Designing an antibody against the KAT2A bromodomain

The target is the bromodomain of the human histone acetyltransferase KAT2A, a module that recognizes acetylated lysine.

Target sequence: KDPDQLYTTLKNLLAQIKSHPSAWPFMEPVKKSEAPDYYEVIRFPIDLKTMTERLRSRYYVTRKLFVADLQRVIANCREYNPPDSEYCRCASALEKFFYFKLKEG

Starting antibody Fv: VH: QVQLVQSGAEVKKPGSSVKVSCKASGYTFTADAISWVRQAPGQGLEWIGGIYIRDGRANYNAKFQGRVTITVDKSTTTAYMELSSLRSEDTAVYFCARRDGPRSVEGMDVWGQGTTVTVSS VL: DIQMTQSPSSLSASVGDRVTITCKASQSINKWLAWYQQKPGKAPKFLIYAASNRASGVPDRFSGSGSGTDFTLTISSLQPEDFATYFCQQSYIYPRTFGQGTKLEIK

Co-folded model of the target and the binder:
């Protein structure tokens, strides 16, 4: 595929994800001061700001790499937080949204 | 200082309602959640329910669902718990508490001073 | 609802003693267990979260351990200010539920 077409497609998709009402827990890296044990539990952290930076640096040379980072945002949330928490509720809503968008193409 | 200040003691008759307020200060109110817990004389702690301030979603202990309403007023940074159809067994100290920060640690790190509600005829 | 059972219900100890309080959940709650300290006439004080993490300002003589269904609060060297009632609380699912409490008294 055309690398510039992929870049534009992923940029638009990431913008839609970041605008979702349930995206707010995932916008920036988790602060150690607010969750001291987070980086002991979560070995491969990822967030939407870091994904934006990776997009800009052309790290996402395939759609698969982009989707893997999105899936890891959700998986990390479920690993760290209790299942009925506000954060896990947001993760499930966001996951439903981005799989719907991926099906649209 | 992070602080939760509750309304004063109430003496109520059976069948009536009580509304307890919980004024928050010293932190970003909308980034957090408020829980309500009660303690009958000489008894343990009982979770009543809680509310996520950001979206107003409340969760209730089924024991109290139908009789309790938890609300917030973001402009005054105040949470409310209203309990209706009061009975003598509702006599207790009612506490509000903040969930531990914006992270899903799910502990109650700051507590109000408590509001004594006495239900008697 | 997840039932939380503490033992013992009460305990007498001396300043300097090591004390252990246990909390058992009726089903697995992973690590989602908090401990609170309550003195008479006062609101509970947050002590431990996620089974083993001390809340801000809590002395390091307080430690928590456990996962699944069995949890322990340990005070390594009891101080005069530690005489209180201790409660565990699960935060795994709603409704949040507390243990019945453990009263720690001076011997």

The target site combines helical residues Tyr80, Glu86, Tyr87 and Arg89 with loop residues Trp24, Glu34, Ala35, Asp37 and Asn81 through Ser85. Antibody residues are always marked VH or VL, and unmarked residues are the target's. Numbering is sequential along each chain. All structures and binding effects described here are computed, not measured. Each variant is made from the incumbent, the best design so far, and compared with it.

1. What happens with proline in place of VH Arg103, glycine in place of VH Ser104 and arginine in place of VL Ile93? Result: The variant underperforms the starting design in silico. VH residue 103 leaves Val30 to rest against Tyr80 and Tyr87, VH Gly104 grazes the target, and VL Arg93 forms a salt bridge with Asp84. However, the bridges from VH Arg99 to Glu86 and VL Arg96 to Asp84 disappear, which may outweigh the gains.

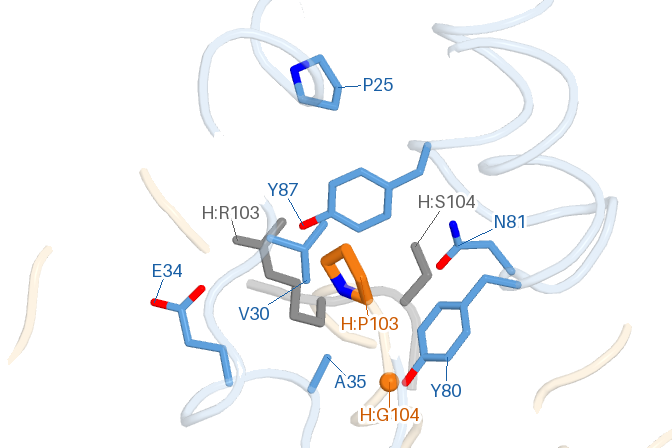
Proline in place of VH Arg103 and glycine in place of VH Ser104 near Val30, Tyr80 and Tyr87, with old side chains gray, new ones orange and target residues blue. The close-ups each come from a single predicted structure, whose polar contacts are dashed; the text follows the consensus of the predictions, so the two can differ.

2. How about tyrosine in place of VH Arg57, glycine in place of VH Ser104 and valine in place of VL Leu33? Result: This outperforms the start in silico and becomes the incumbent. VH Arg57 lies against the similarly positive Arg89, so tyrosine plausibly helps by keeping the contact without the repulsion. VH Gly104 brushes Tyr80 and Asn81, the VH Gly101 backbone gains a hydrogen bond to Tyr87, and VL Val33 makes no lasting contact.

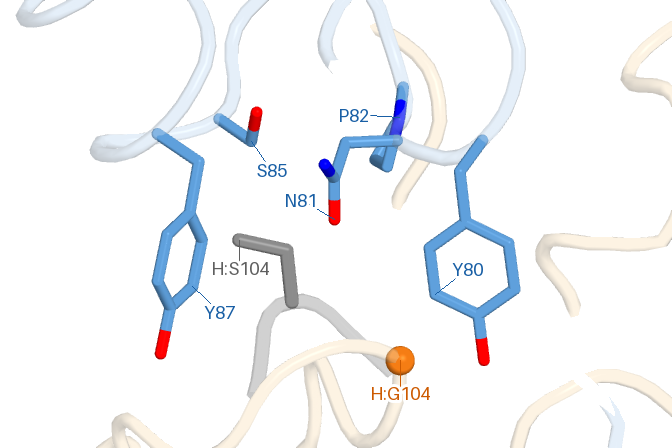
Glycine in place of VH Ser104, near Tyr80 and Asn81.

3. What follows from glutamate in place of both VH Asp55 and VH Tyr57, with serine in place of VH Gly104? Result: In silico it matches the incumbent, which stays. The salt bridge to Arg89 passes from VH position 55 to VH position 57. VH Glu55 and VH Ser104 hydrogen-bond to Trp24 and Tyr80 respectively, but the former also approaches the negative Glu86, so gains and costs may cancel.

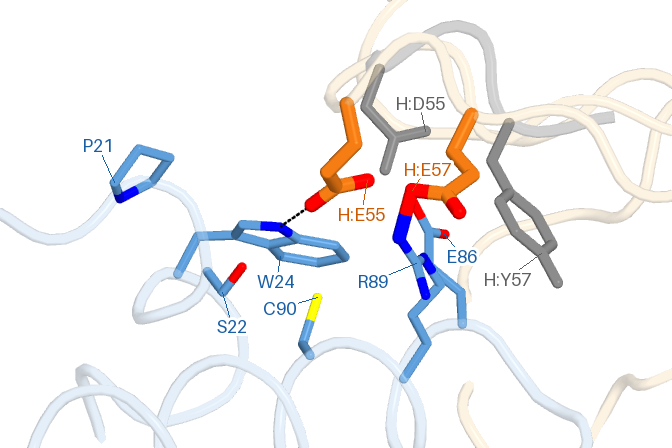
Glutamate in place of VH Asp55 and VH Tyr57, near Trp24, Glu86 and Arg89.

4. What of tryptophan in place of VH Pro102, phenylalanine in place of VL Trp32 and leucine in place of VL Tyr92? Result: It underperforms by a wide margin in silico. VH Trp102 reaches Glu34, while the smaller VL side chains keep their partners from Tyr80 through Pro83. The contacts do not readily explain the drop, though reduced aromatic surface or added loop bulk could contribute.

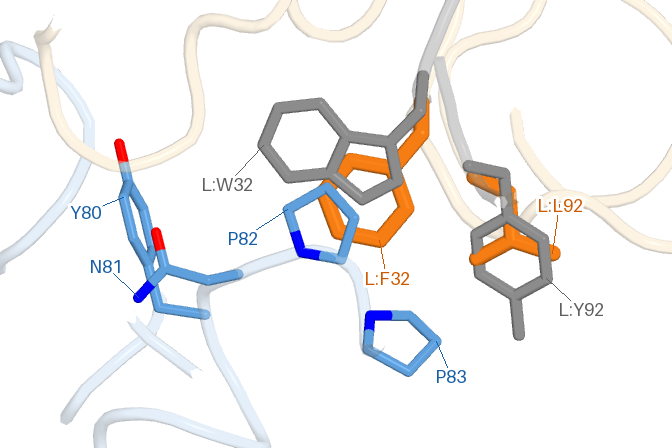
Phenylalanine in place of VL Trp32 and leucine in place of VL Tyr92, beside Tyr80 through Pro83.

5. How do proline in place of VH Arg103 and arginine in place of VL Ile93 fare in this background? Result: The pair outperforms the incumbent in silico and is carried forward. VH Pro103 gives up Pro25 and Val30 but stays against Tyr87. VL Arg93 turns a simple contact with Asp84 into a salt bridge, while VL Tyr92 and VL Arg96 gain hydrogen bonds to that aspartate's backbone. Only VH Tyr57 and VL Val33 separate this design from variant 1, so context appears to matter.

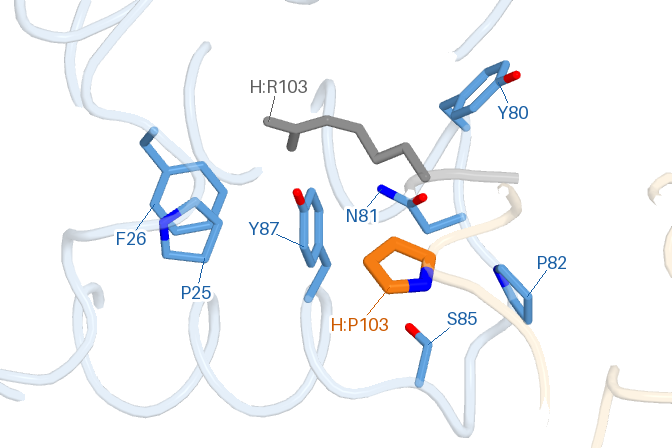
Proline in place of VH Arg103, near Pro25, Tyr80 and Tyr87.

6. What comes of glutamine in place of VH Tyr57, tyrosine in place of VH Val105 and isoleucine in place of VL Asn53? Result: In silico, the variant underperforms heavily. VH Gln57 still touches Arg89, VH Tyr105 adds hydrogen bonds to Asp37 and Tyr80, and VL Ile53 reaches Pro36. Yet the bonds to the Asp84 backbone vanish, suggesting that the new contacts come at the expense of a more valuable grip.

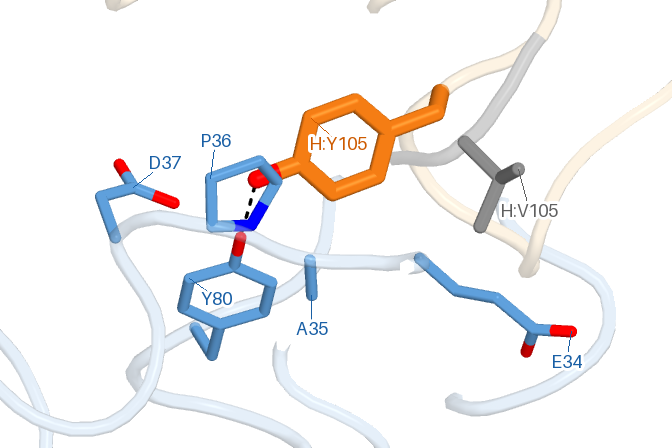
Tyrosine in place of VH Val105, near Ala35, Pro36, Asp37 and Tyr80.

7. And phenylalanine in place of both VH Tyr52 and VL Tyr94, with asparagine in place of VH Tyr57? Result: This probably underperforms in silico, and the incumbent stays. The rings keep their contacts with Glu86 and Asp84, and VH Asn57 still meets Arg89. VL Tyr92 and VL Arg96 again release the Asp84 backbone, a possible indirect cost.

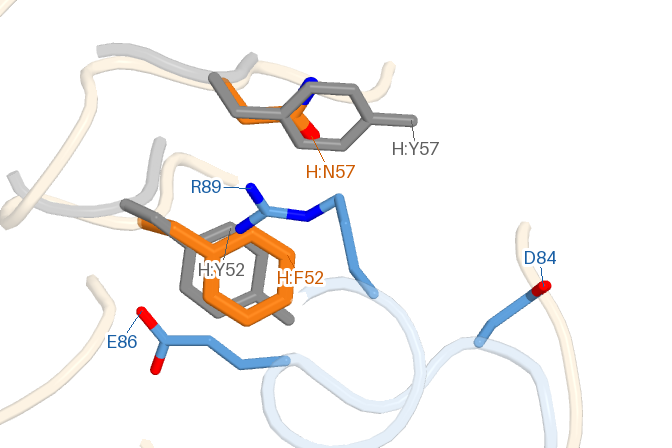
Phenylalanine in place of VH Tyr52 and asparagine in place of VH Tyr57, near Glu86 and Arg89.

8. What changes with serine in place of VH Pro102, threonine in place of VL Tyr94 and histidine in place of VL Arg96? Result: The variant is about level in silico and is not kept. At Asp84, VL Thr94 exchanges ring packing for a hydrogen bond, VL Arg93 loses its salt bridge and VL His96 makes only glancing contact. VH Ser102 skims Tyr87, and a restored bond from VH Gly101 to that tyrosine may offset the losses.

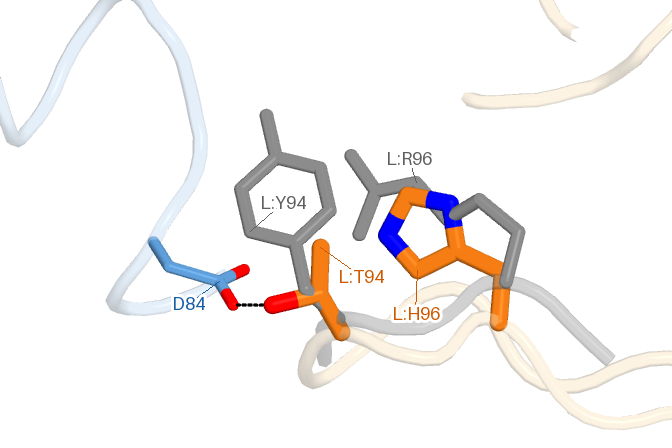
Threonine in place of VL Tyr94 and histidine in place of VL Arg96, beside Asp84.

9. What about arginine in place of both VH Pro103 and VL Tyr94, with glycine in place of VL Arg93? Result: The combination underperforms in silico. VH Arg103 regains Pro25 and Val30, and VL Arg94 takes over the bridge to Asp84. However, VL Tyr92 loses its backbone bond there, and VL Lys31 its bridge to Asp37. One interpretation is that removing proline and adding glycine loosens both loops.

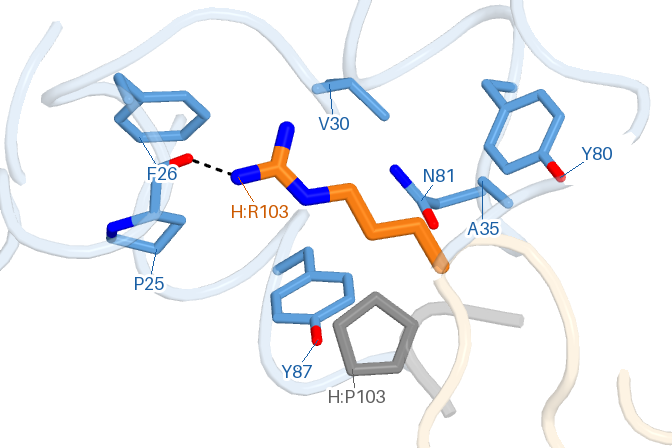
Arginine in place of VH Pro103, near Pro25, Val30, Tyr80 and Tyr87.

10. Where do serine in place of VH Asp55, asparagine in place of VH Val105 and lysine in place of VL Tyr92 lead? Result: They roughly tie in silico, leaving the incumbent unchanged. VL Lys92 preserves the Pro83 contact and the backbone bond to Asp84, so neither seems to need a ring. VH Asn105 loses a faint touch on Glu34. Salt bridges to Arg89 and Asp37 go, perhaps balanced by new VH backbone bonds to Tyr87 and Asn81.

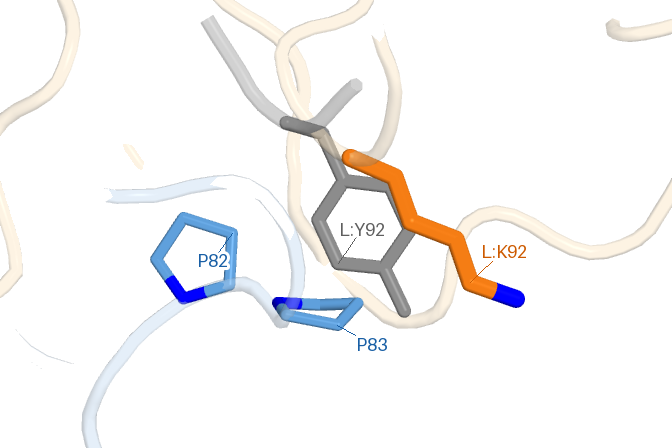
Lysine in place of VL Tyr92, beside Pro82 and Pro83.

11. What happens with arginine in place of VL Lys31, methionine in place of VL Trp32 and leucine in place of VL Tyr92? Result: This greatly underperforms in silico. The antibody adopts a different pose, with VL Met32 and VL Leu92 against Tyr39 instead of Tyr80 through Pro83. VL Arg31 sits near the positive Lys32 rather than pairing with Asp37. Losing the broad tryptophan ring may remove an anchor, though no mutation is tested alone.

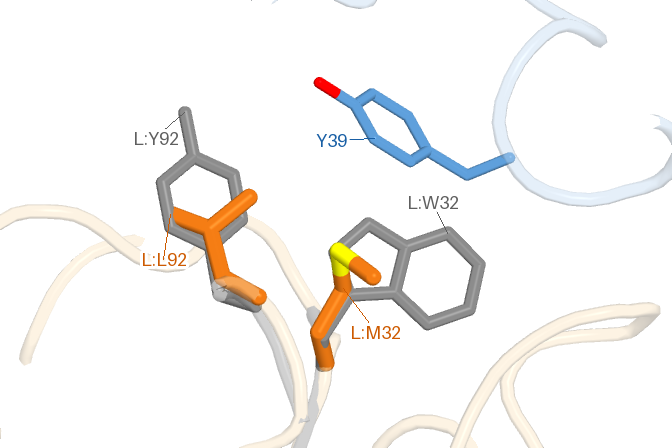
Methionine in place of VL Trp32 and leucine in place of VL Tyr92 near Tyr39, with the old binder overlaid on the new pose.

12. How about phenylalanine in place of VH Tyr52, glycine in place of VH Pro102 and isoleucine in place of VL Ser91? Result: Little changes in silico, so the incumbent remains. VH Phe52 lies against Glu86 as tyrosine does, suggesting that the hydroxyl is dispensable here. The other new residues only skim the target.

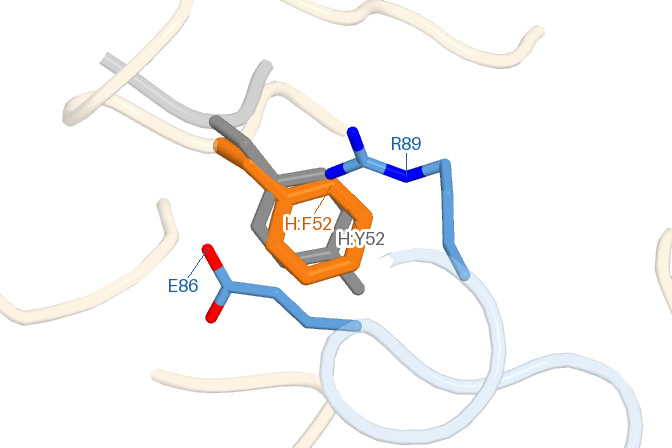
Phenylalanine in place of VH Tyr52, near Glu86 and Arg89.

13. What of tyrosine in place of VH Asp32, serine in place of VH Gly101 and alanine in place of VH Pro102? Result: The variant outperforms in silico and becomes the incumbent. None of the replaced residues holds a steady contact. Now the VH Ser101 backbone bonds to Tyr87 and VH Ala102 meets Glu34, while VH Gly104 bonds to Asn81 and VH Glu106 reaches Ser85. The loop seems to settle more closely, although VH Tyr32 could help without touching the target.

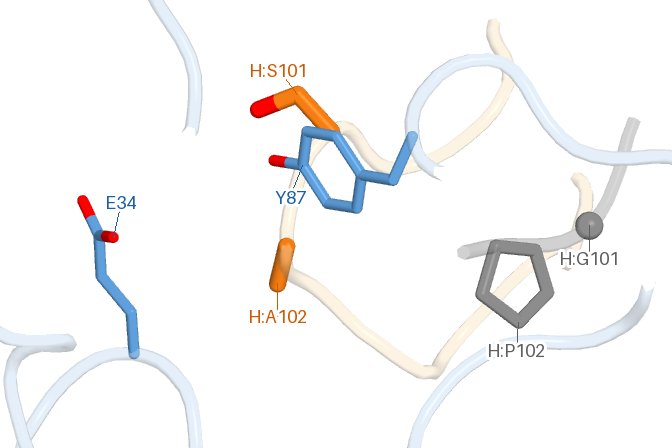
Alanine in place of VH Pro102 and serine in place of VH Gly101 near Glu34 and Tyr87, with the old binder overlaid on the new pose.

14. What follows from histidine in place of VH Arg54, tryptophan in place of VH Ser101 and tyrosine in place of VH Ala102? Result: In silico, it underperforms by far. VH His54 adds a hydrogen bond to Trp24, VH Trp101 lies against Trp24 and Tyr87, and VH Tyr102 spreads over Val30, Glu34 and Ala35. But VH Glu106 leaves Ser85 and nears the negative Glu86, hinting that the large rings displace the loop.

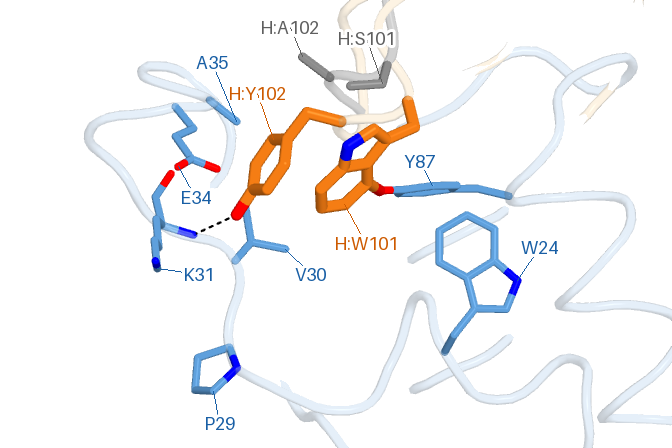
Tyrosine in place of VH Ala102 and tryptophan in place of VH Ser101, near Trp24, Val30, Glu34 and Tyr87.

The best design overall is variant 13, which also carries the mutations of variants 2 and 5. It far outperforms the start in silico, and its interface is predicted with moderate confidence.

Final sequence: VH: QVQLVQSGAEVKKPGSSVKVSCKASGYTFTAYAISWVRQAPGQGLEWIGGIYIRDGYANYNAKFQGRVTITVDKSTTTAYMELSSLRSEDTAVYFCARRDSAPGVEGMDVWGQGTTVTVSS VL: DIQMTQSPSSLSASVGDRVTITCKASQSINKWVAWYQQKPGKAPKFLIYAASNRASGVPDRFSGSGSGTDFTLTISSLQPEDFATYFCQQSYRYPRTFGQGTKLEIK

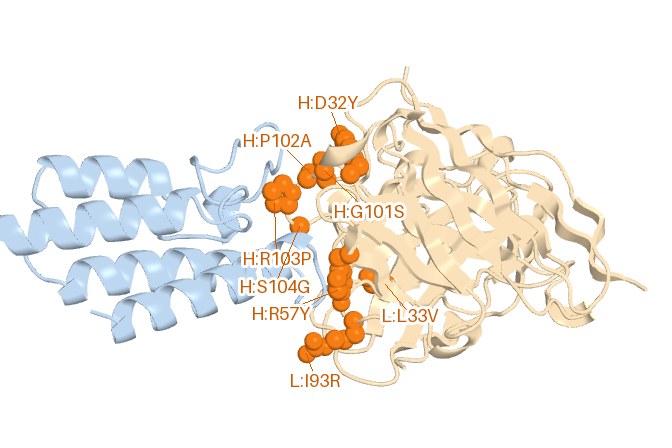
The final complex, with the target pale blue, the antibody pale orange and side chains that differ from the start as orange spheres.

So what does this target want? The predictions favor a broad aromatic at VL Trp32 over Tyr80, Asn81 and Pro82. They favor holding Asp84 through the positive VL Arg93 and hydrogen bonds from VL positions 92, 94 and 96. Near Glu86 and Arg89, they favor rings at VH positions 52 and 57, with an acid beside Arg89 welcome but apparently optional. Along Glu34, Tyr87 and Asn81, they favor compact residues at VH positions 101 to 104, here serine, alanine, proline and glycine.

Because the mutations come in groups, individual blame is uncertain. Still, the predictions argue against a positive charge facing Arg89, a smaller replacement for VL Trp32, and large aromatics at VH positions 101, 102 or 105, even when those rings add contacts.